Side-chain swaps in a minibinder against a nuclear transport factor 2 family protein

A lysine at the end of a target helix stood out at this site, with side chains from two binder helices gathered around it. The target was a nuclear transport factor 2 family protein from Bacteroidota, and the binder was a 78-residue, three-helix miniprotein. All structures and binding outcomes here were predicted, with no affinity measurements behind them.

Target sequence: MQTMKFTLLLLFFALFSSAKALAQSTATDSVSLALNDYIDAFYYGDTAKIHRSVDPAAYKYGYYRPRNSNSFEGSQMTFRGMIEYAAGVLRKGKNPNVEKFPRKTEVYEVLDKTACGKVTAWWGTDYILLAKLNGGWKITHVLWQSPAKQ

Starting binder sequence: SDLDNFELDLSGLSPAQAAYAQAIAEEMKRVYKNASKEDLPWLFMMLDMDIDQLYPQSENIYKQLKKLLEKFKKAAAQ

That lysine, target Lys92, lay against binder helix 1 and formed a salt bridge with Asp50 of binder helix 2. Helix 2 also laid methionines against the target's aromatic residues, while helix 3 touched target Arg67. Each mutant was made from the running best, initially the starting design, and compared with it.

With Arg30Tyr in place, the binder was predicted to outbind the starting design. Arg30, in binder helix 1, had rested against target Arg91, putting two positive charges close together. Tyrosine kept the packing without the charge, so relief of repulsion was the likely benefit. Nearby, binder Glu27 gained contact with target Gly88, and binder Ile24 eased away from target Lys92. This mutant became the running best.

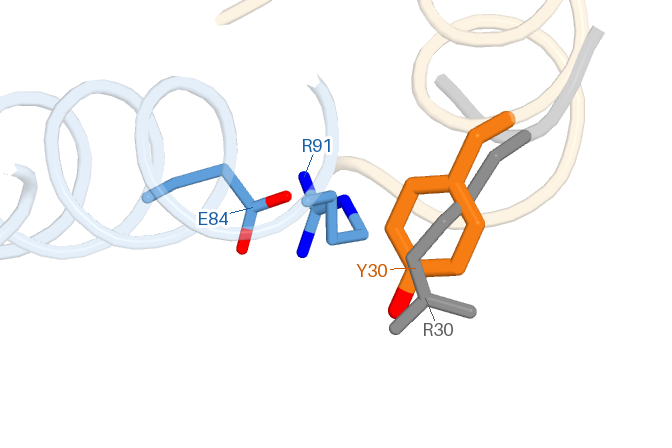
Arg30Tyr, with the old side chain in gray, the new one in orange, and target Glu84 and Arg91 in blue. Throughout, dashed lines are the polar contacts of just the one model drawn; a bond that most other predictions lack is treated as absent in the text.

The model suggested that Glu27Asp left affinity for the target lower than before. From helix 1, the glutamate had formed a salt bridge with target Arg91 and lain against target Gly88 and Lys92. Aspartate, one methylene shorter, paired with both basic residues but no longer reached Gly88, and binder Ala16 lost contact with target Pro96. Reach and packing may have mattered more than the added charge pair. Glu27 stayed.

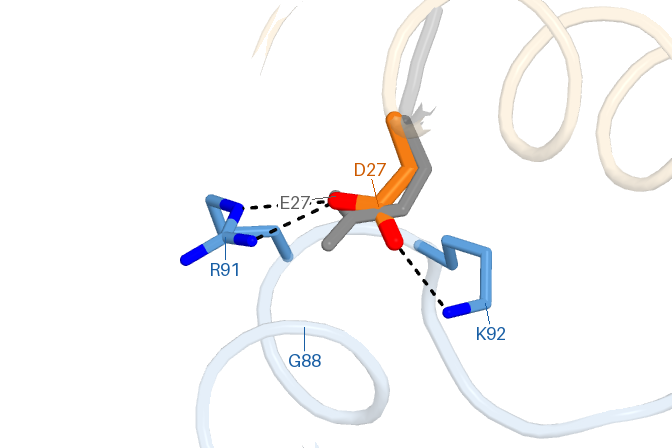
Glu27Asp beside target Gly88, Arg91 and Lys92.

The short version for Gln53Ala: likely no change in predicted binding. The helix 2 glutamine had leaned on target Phe101 and Trp122, whereas alanine made no lasting contact. Binder Asp48 and Asp52 both picked up target Pro66, so either the glutamine contributed little or these shifts made up for it. The swap was not kept.

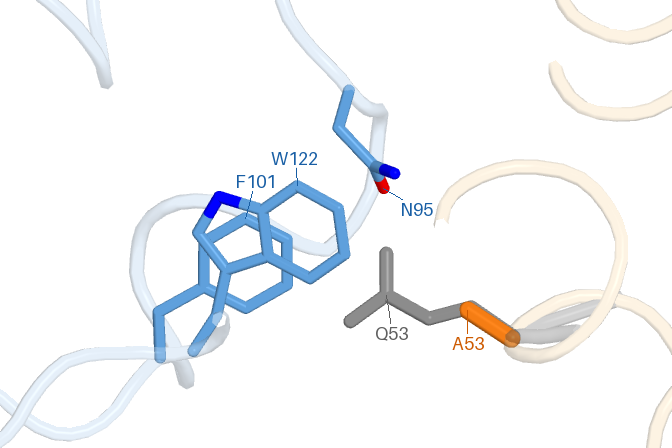
Gln53Ala with target Asn95, Phe101 and Trp122.

With Tyr20Phe/Gln53Ala in place, the binder appeared to match the running best in computed affinity. Tyr20, in helix 1, had lain along target Lys92, Lys94, Asn95 and Pro96, and phenylalanine held on to all but Lys94. Binder Ala53 only grazed target Trp122. Neither the tyrosine hydroxyl nor the glutamine amide seemed essential, and the running best stood.

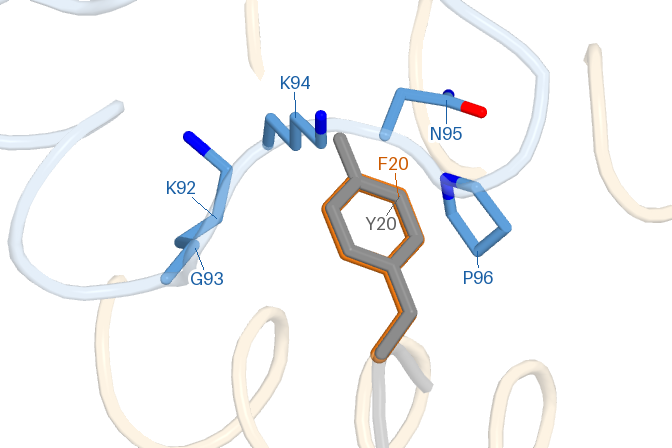
Tyr20Phe against the target stretch from Lys92 to Pro96.

According to the model, Tyr30Glu/Gln53Met left affinity where it was. Glutamate took over the tyrosine's packing against target Arg91, and methionine took over the glutamine's contacts with target Phe101 and Trp122. This fitted the idea that binder position 30 had benefited from losing a positive charge more than from gaining a ring. Neither swap was carried forward.

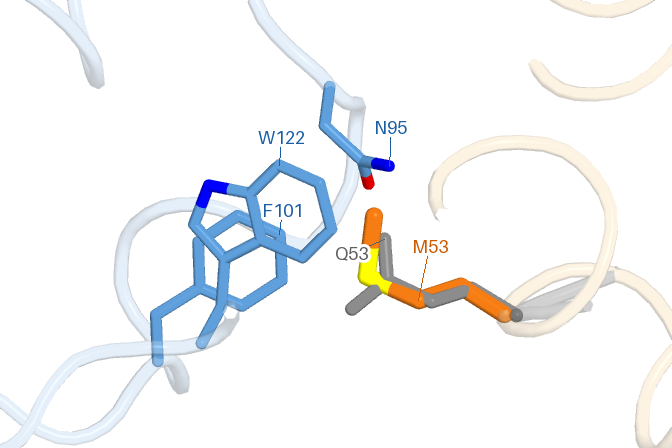
Gln53Met near target Asn95, Phe101 and Trp122.

In short, Asp50Phe was predicted to bind far worse. The helix 2 aspartate had formed a salt bridge with target Lys92. The mutant could not be placed reliably on the target, so its new contacts were unknown. A bulky, uncharged ring would have deprived the lysine of a partner and may also have crowded this part of the site. Asp50 was retained.

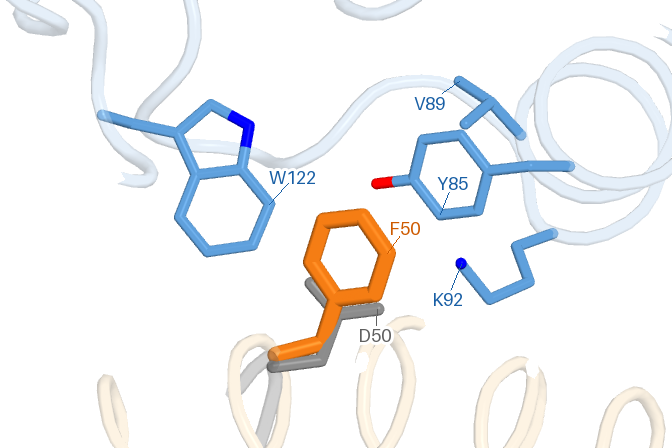
Asp50Phe laid onto the earlier design's pose, with target Tyr85, Val89, Lys92 and Trp122.

With Glu27Val/Tyr62His in place, the binder was predicted to underperform the running best by a wide margin. Valine removed the helix 1 carboxylate that had paired with target Arg91, and histidine put a smaller ring where helix 3 had met target Arg67. No dependable bound arrangement emerged. The earlier sensitivity of binder position 27 made valine a suspect, but the two effects could not be separated. Both swaps were dropped.

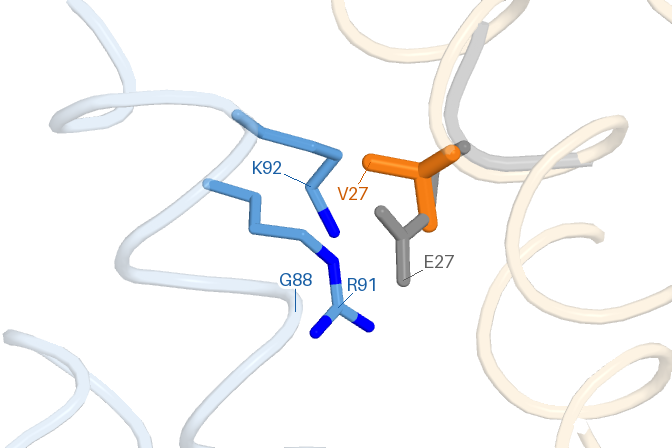
Glu27Val superimposed on the earlier design's pose, with target Gly88, Arg91 and Lys92.

The model suggested that Ile51Thr left affinity unchanged. Although this position lay in helix 2, neither isoleucine nor the smaller, more polar threonine kept in contact with the target, which probably explained the tolerance. Elsewhere, binder Gln53 gained a hydrogen bond to target Asn95, and a backbone hydrogen bond between binder Asp48 and target Tyr64 disappeared. Ile51 stayed.

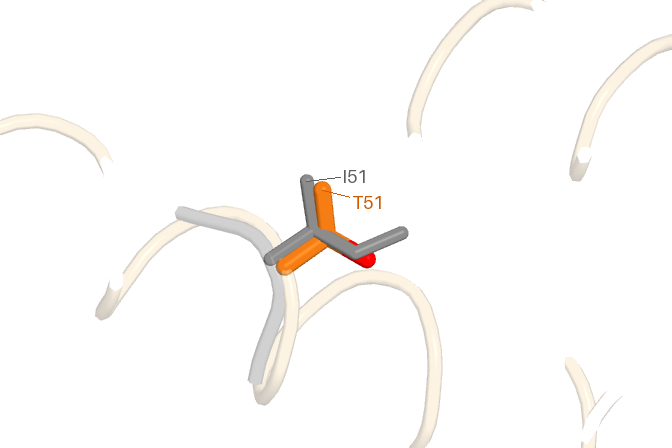
Ile51Thr, with no target residue near enough to be drawn.

The short version for Leu47Glu: better predicted binding. The helix 2 leucine had only brushed target Lys92, while glutamate formed a salt bridge with it. A carboxylate presumably suited the lysine's charged tip better than a hydrocarbon did. Binder Asp50 also gained a hydrogen bond to target Asn95, although some packing was lost, including binder Met45 against target Ser75. The running best now carried Arg30Tyr/Leu47Glu.

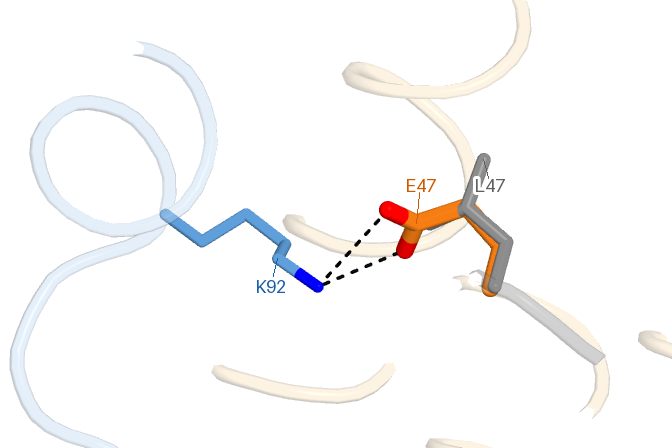
Leu47Glu next to target Lys92.

Carrying Ile24Asp/Glu47Trp, the binder appeared in the model to bind less well than the running best. In helix 1, aspartate turned a marginal contact with target Lys92 into a salt bridge. In helix 2, tryptophan gave up the existing bridge to that lysine and found no stable partner. Binder Tyr20 and Asp50 also lost their hydrogen bonds to target Asn95. An acid at position 24 may have been a poor substitute for one at 47, but neither swap was tested alone. The pair was set aside.

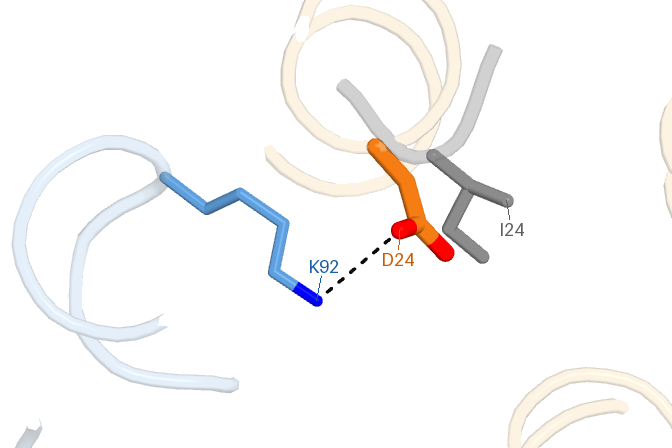
Ile24Asp next to target Lys92.

The model indicated that Ala35Asn left affinity lower than before. This residue sat in the loop between binder helices 1 and 2, and both side chains scarcely reached target Glu84. Farther off, binder Asp39 lost contact with target Gly81, as did binder Met46 with target Trp122. The local contacts did not explain the result, though a change in loop shape could have shifted helix 2. Ala35 was kept.

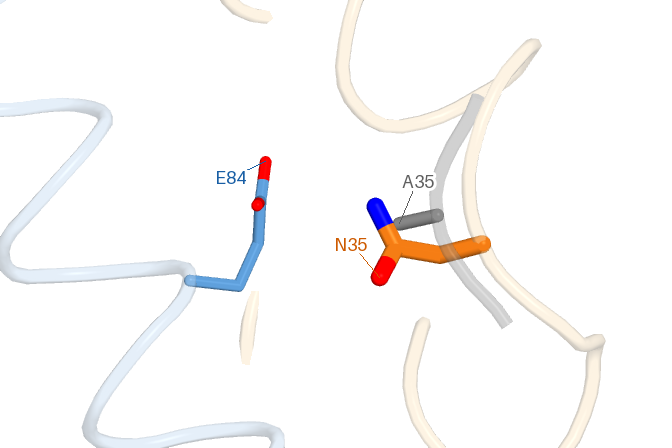
Ala35Asn near target Glu84.

For Trp42Ser, the prediction in brief was no change in binding. The helix 2 tryptophan had rested on target Gln76 and Met77, and serine touched only Met77. Meanwhile, binder Met45 regained target Ser75, and the backbone hydrogen bond between binder Asp48 and target Tyr64 returned. The large ring seemed dispensable, perhaps because the rest of the helix settled differently without it. The running best was unchanged.

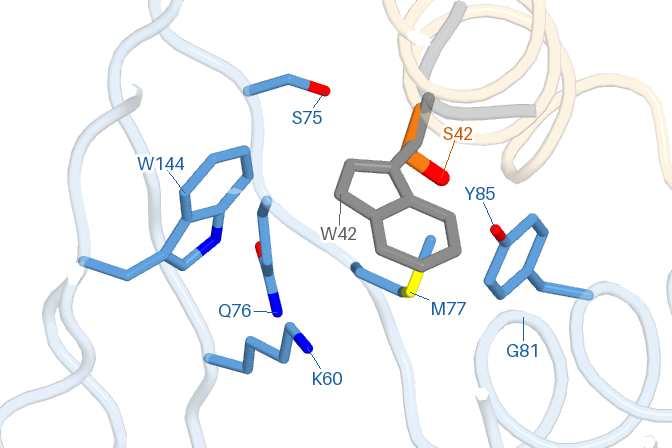
Trp42Ser among target residues including Ser75, Gln76, Met77 and Tyr85.

With Lys73Ala in place, the binder was expected to bind about as well as the running best. The lysine, in binder helix 3, had made only glancing contact with the target's Glu73, and alanine had no steady contact. The opposite charges had formed no lasting salt bridge, so there was probably little to lose. The swap was not adopted.

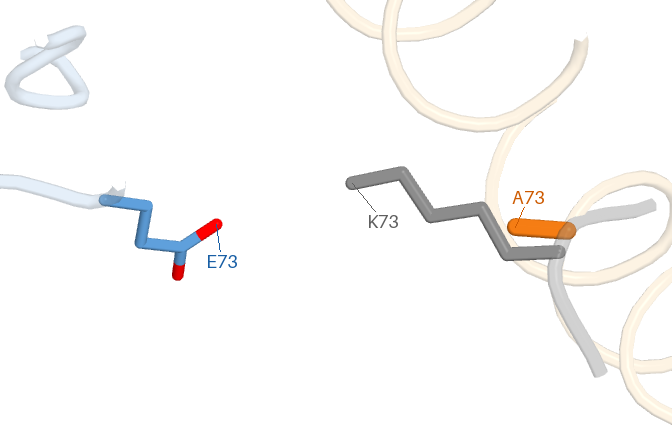
The binder's Lys73Ala near the target's Glu73.

The model suggested that Tyr20Asn/Trp42Ser left affinity about where it was. Asparagine gave up the tyrosine's packing along target Lys92, Lys94, Asn95 and Pro96, as well as its hydrogen bond to Asn95. Binder Ser42 touched target Met77 and made a backbone hydrogen bond with target Ser75, while binder Met45 spread onto target Glu73, Gly74 and Ser75. Gains along that strand may have offset losses at the loop. This mutant was not carried forward.

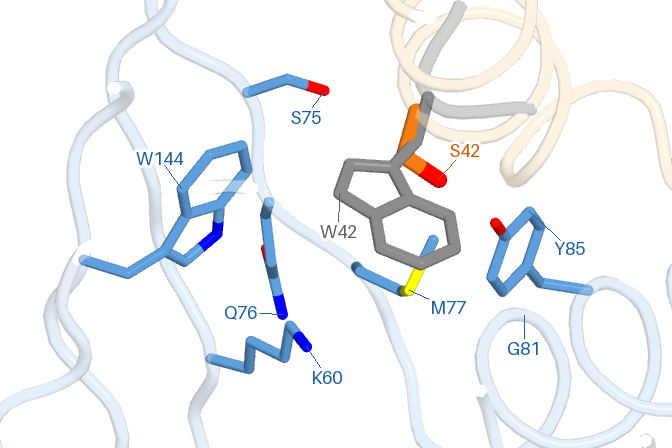
Trp42Ser in the Tyr20Asn/Trp42Ser mutant, with target residues including Ser75, Gln76 and Met77.

The short version for Tyr30Glu alone: likely no change in computed affinity. Like tyrosine, glutamate lay against target Arg91, but it formed no salt bridge despite the opposite charge. Binder Gln53 gained a hydrogen bond to target Asn97, and binder Asp52 lost one to target Tyr64. Again, avoiding a positive charge seemed to be enough at position 30. Tyr30 stayed.

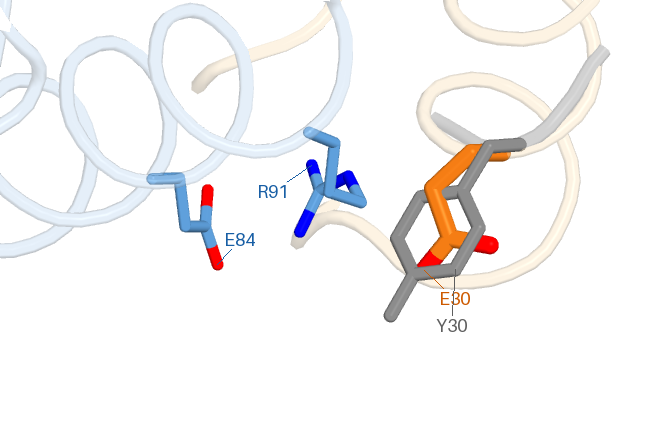
Tyr30Glu beside target Glu84 and Arg91.

With Trp42Ser/Asp50Glu in place, the binder was predicted to outbind the running best. Serine again kept target Met77 and let go of Gln76. At binder position 50, the longer glutamate preserved the salt bridge to target Lys92, traded a hydrogen bond with target Asn95 for one with target Tyr85, and packed against target Trp122. Trp42Ser alone had made no evident difference on the same background, so the gain pointed to the glutamate's extra reach, although it may have depended on having the serine too. Both swaps were kept.

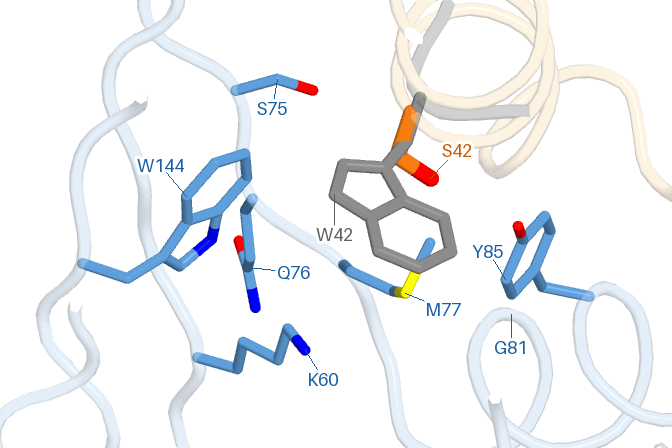
Trp42Ser in the Trp42Ser/Asp50Glu mutant, with target residues including Gln76, Met77, Tyr85 and Trp144.

The best design overall carried Arg30Tyr/Trp42Ser/Leu47Glu/Asp50Glu. Its predicted binding was far better than that of the starting design, and its interface was modelled with confidence.

Final binder sequence: SDLDNFELDLSGLSPAQAAYAQAIAEEMKYVYKNASKEDLPSLFMMEDMEIDQLYPQSENIYKQLKKLLEKFKKAAAQ

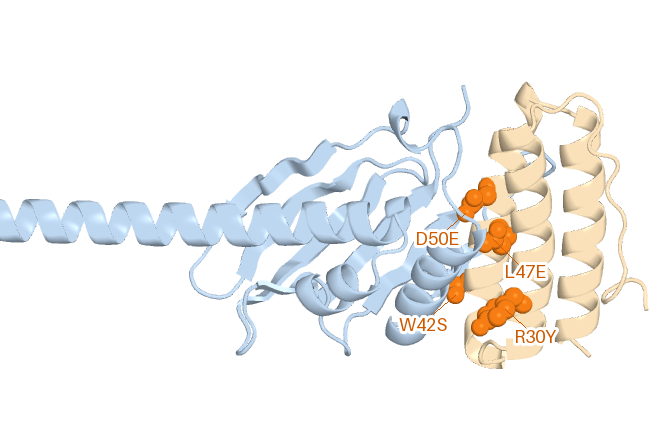
The whole final complex, with the target in pale blue, the binder in pale orange, and the side chains that differ from the start as orange spheres.

Above all, the predictions favored acidic side chains with enough reach around target Arg91 and Lys92. That meant glutamate at binder position 27 to pair with the arginine, and at 47 and 50 to pair with the lysine, with Glu50 also reaching target Tyr85 and Trp122. At binder position 30, tyrosine and glutamate served about equally. The predictions argued against arginine at 30, a shortened acid at 27, phenylalanine at 50 and asparagine in the loop at 35. Glu27Val/Tyr62His and Ile24Asp/Glu47Trp, each of which removed one of the favored glutamates, were disfavored as pairs.

The rest of the modelled interface set binder Leu43, Met45, Met46 and Met49 on a largely aromatic target surface that included Tyr64, Tyr85, Trp122, Trp123 and Trp144. Binder Glu38 and Asp39 paired with target Arg80, and binder Asp52 hydrogen-bonded to target Tyr64 and the backbone of Arg67. These binder positions were never varied, so the case for their hydrophobic and acidic side chains rested on the structures alone. Binder positions 20, 42, 51, 53 and 73 accepted smaller side chains, in the combinations tried, with little change in predicted binding.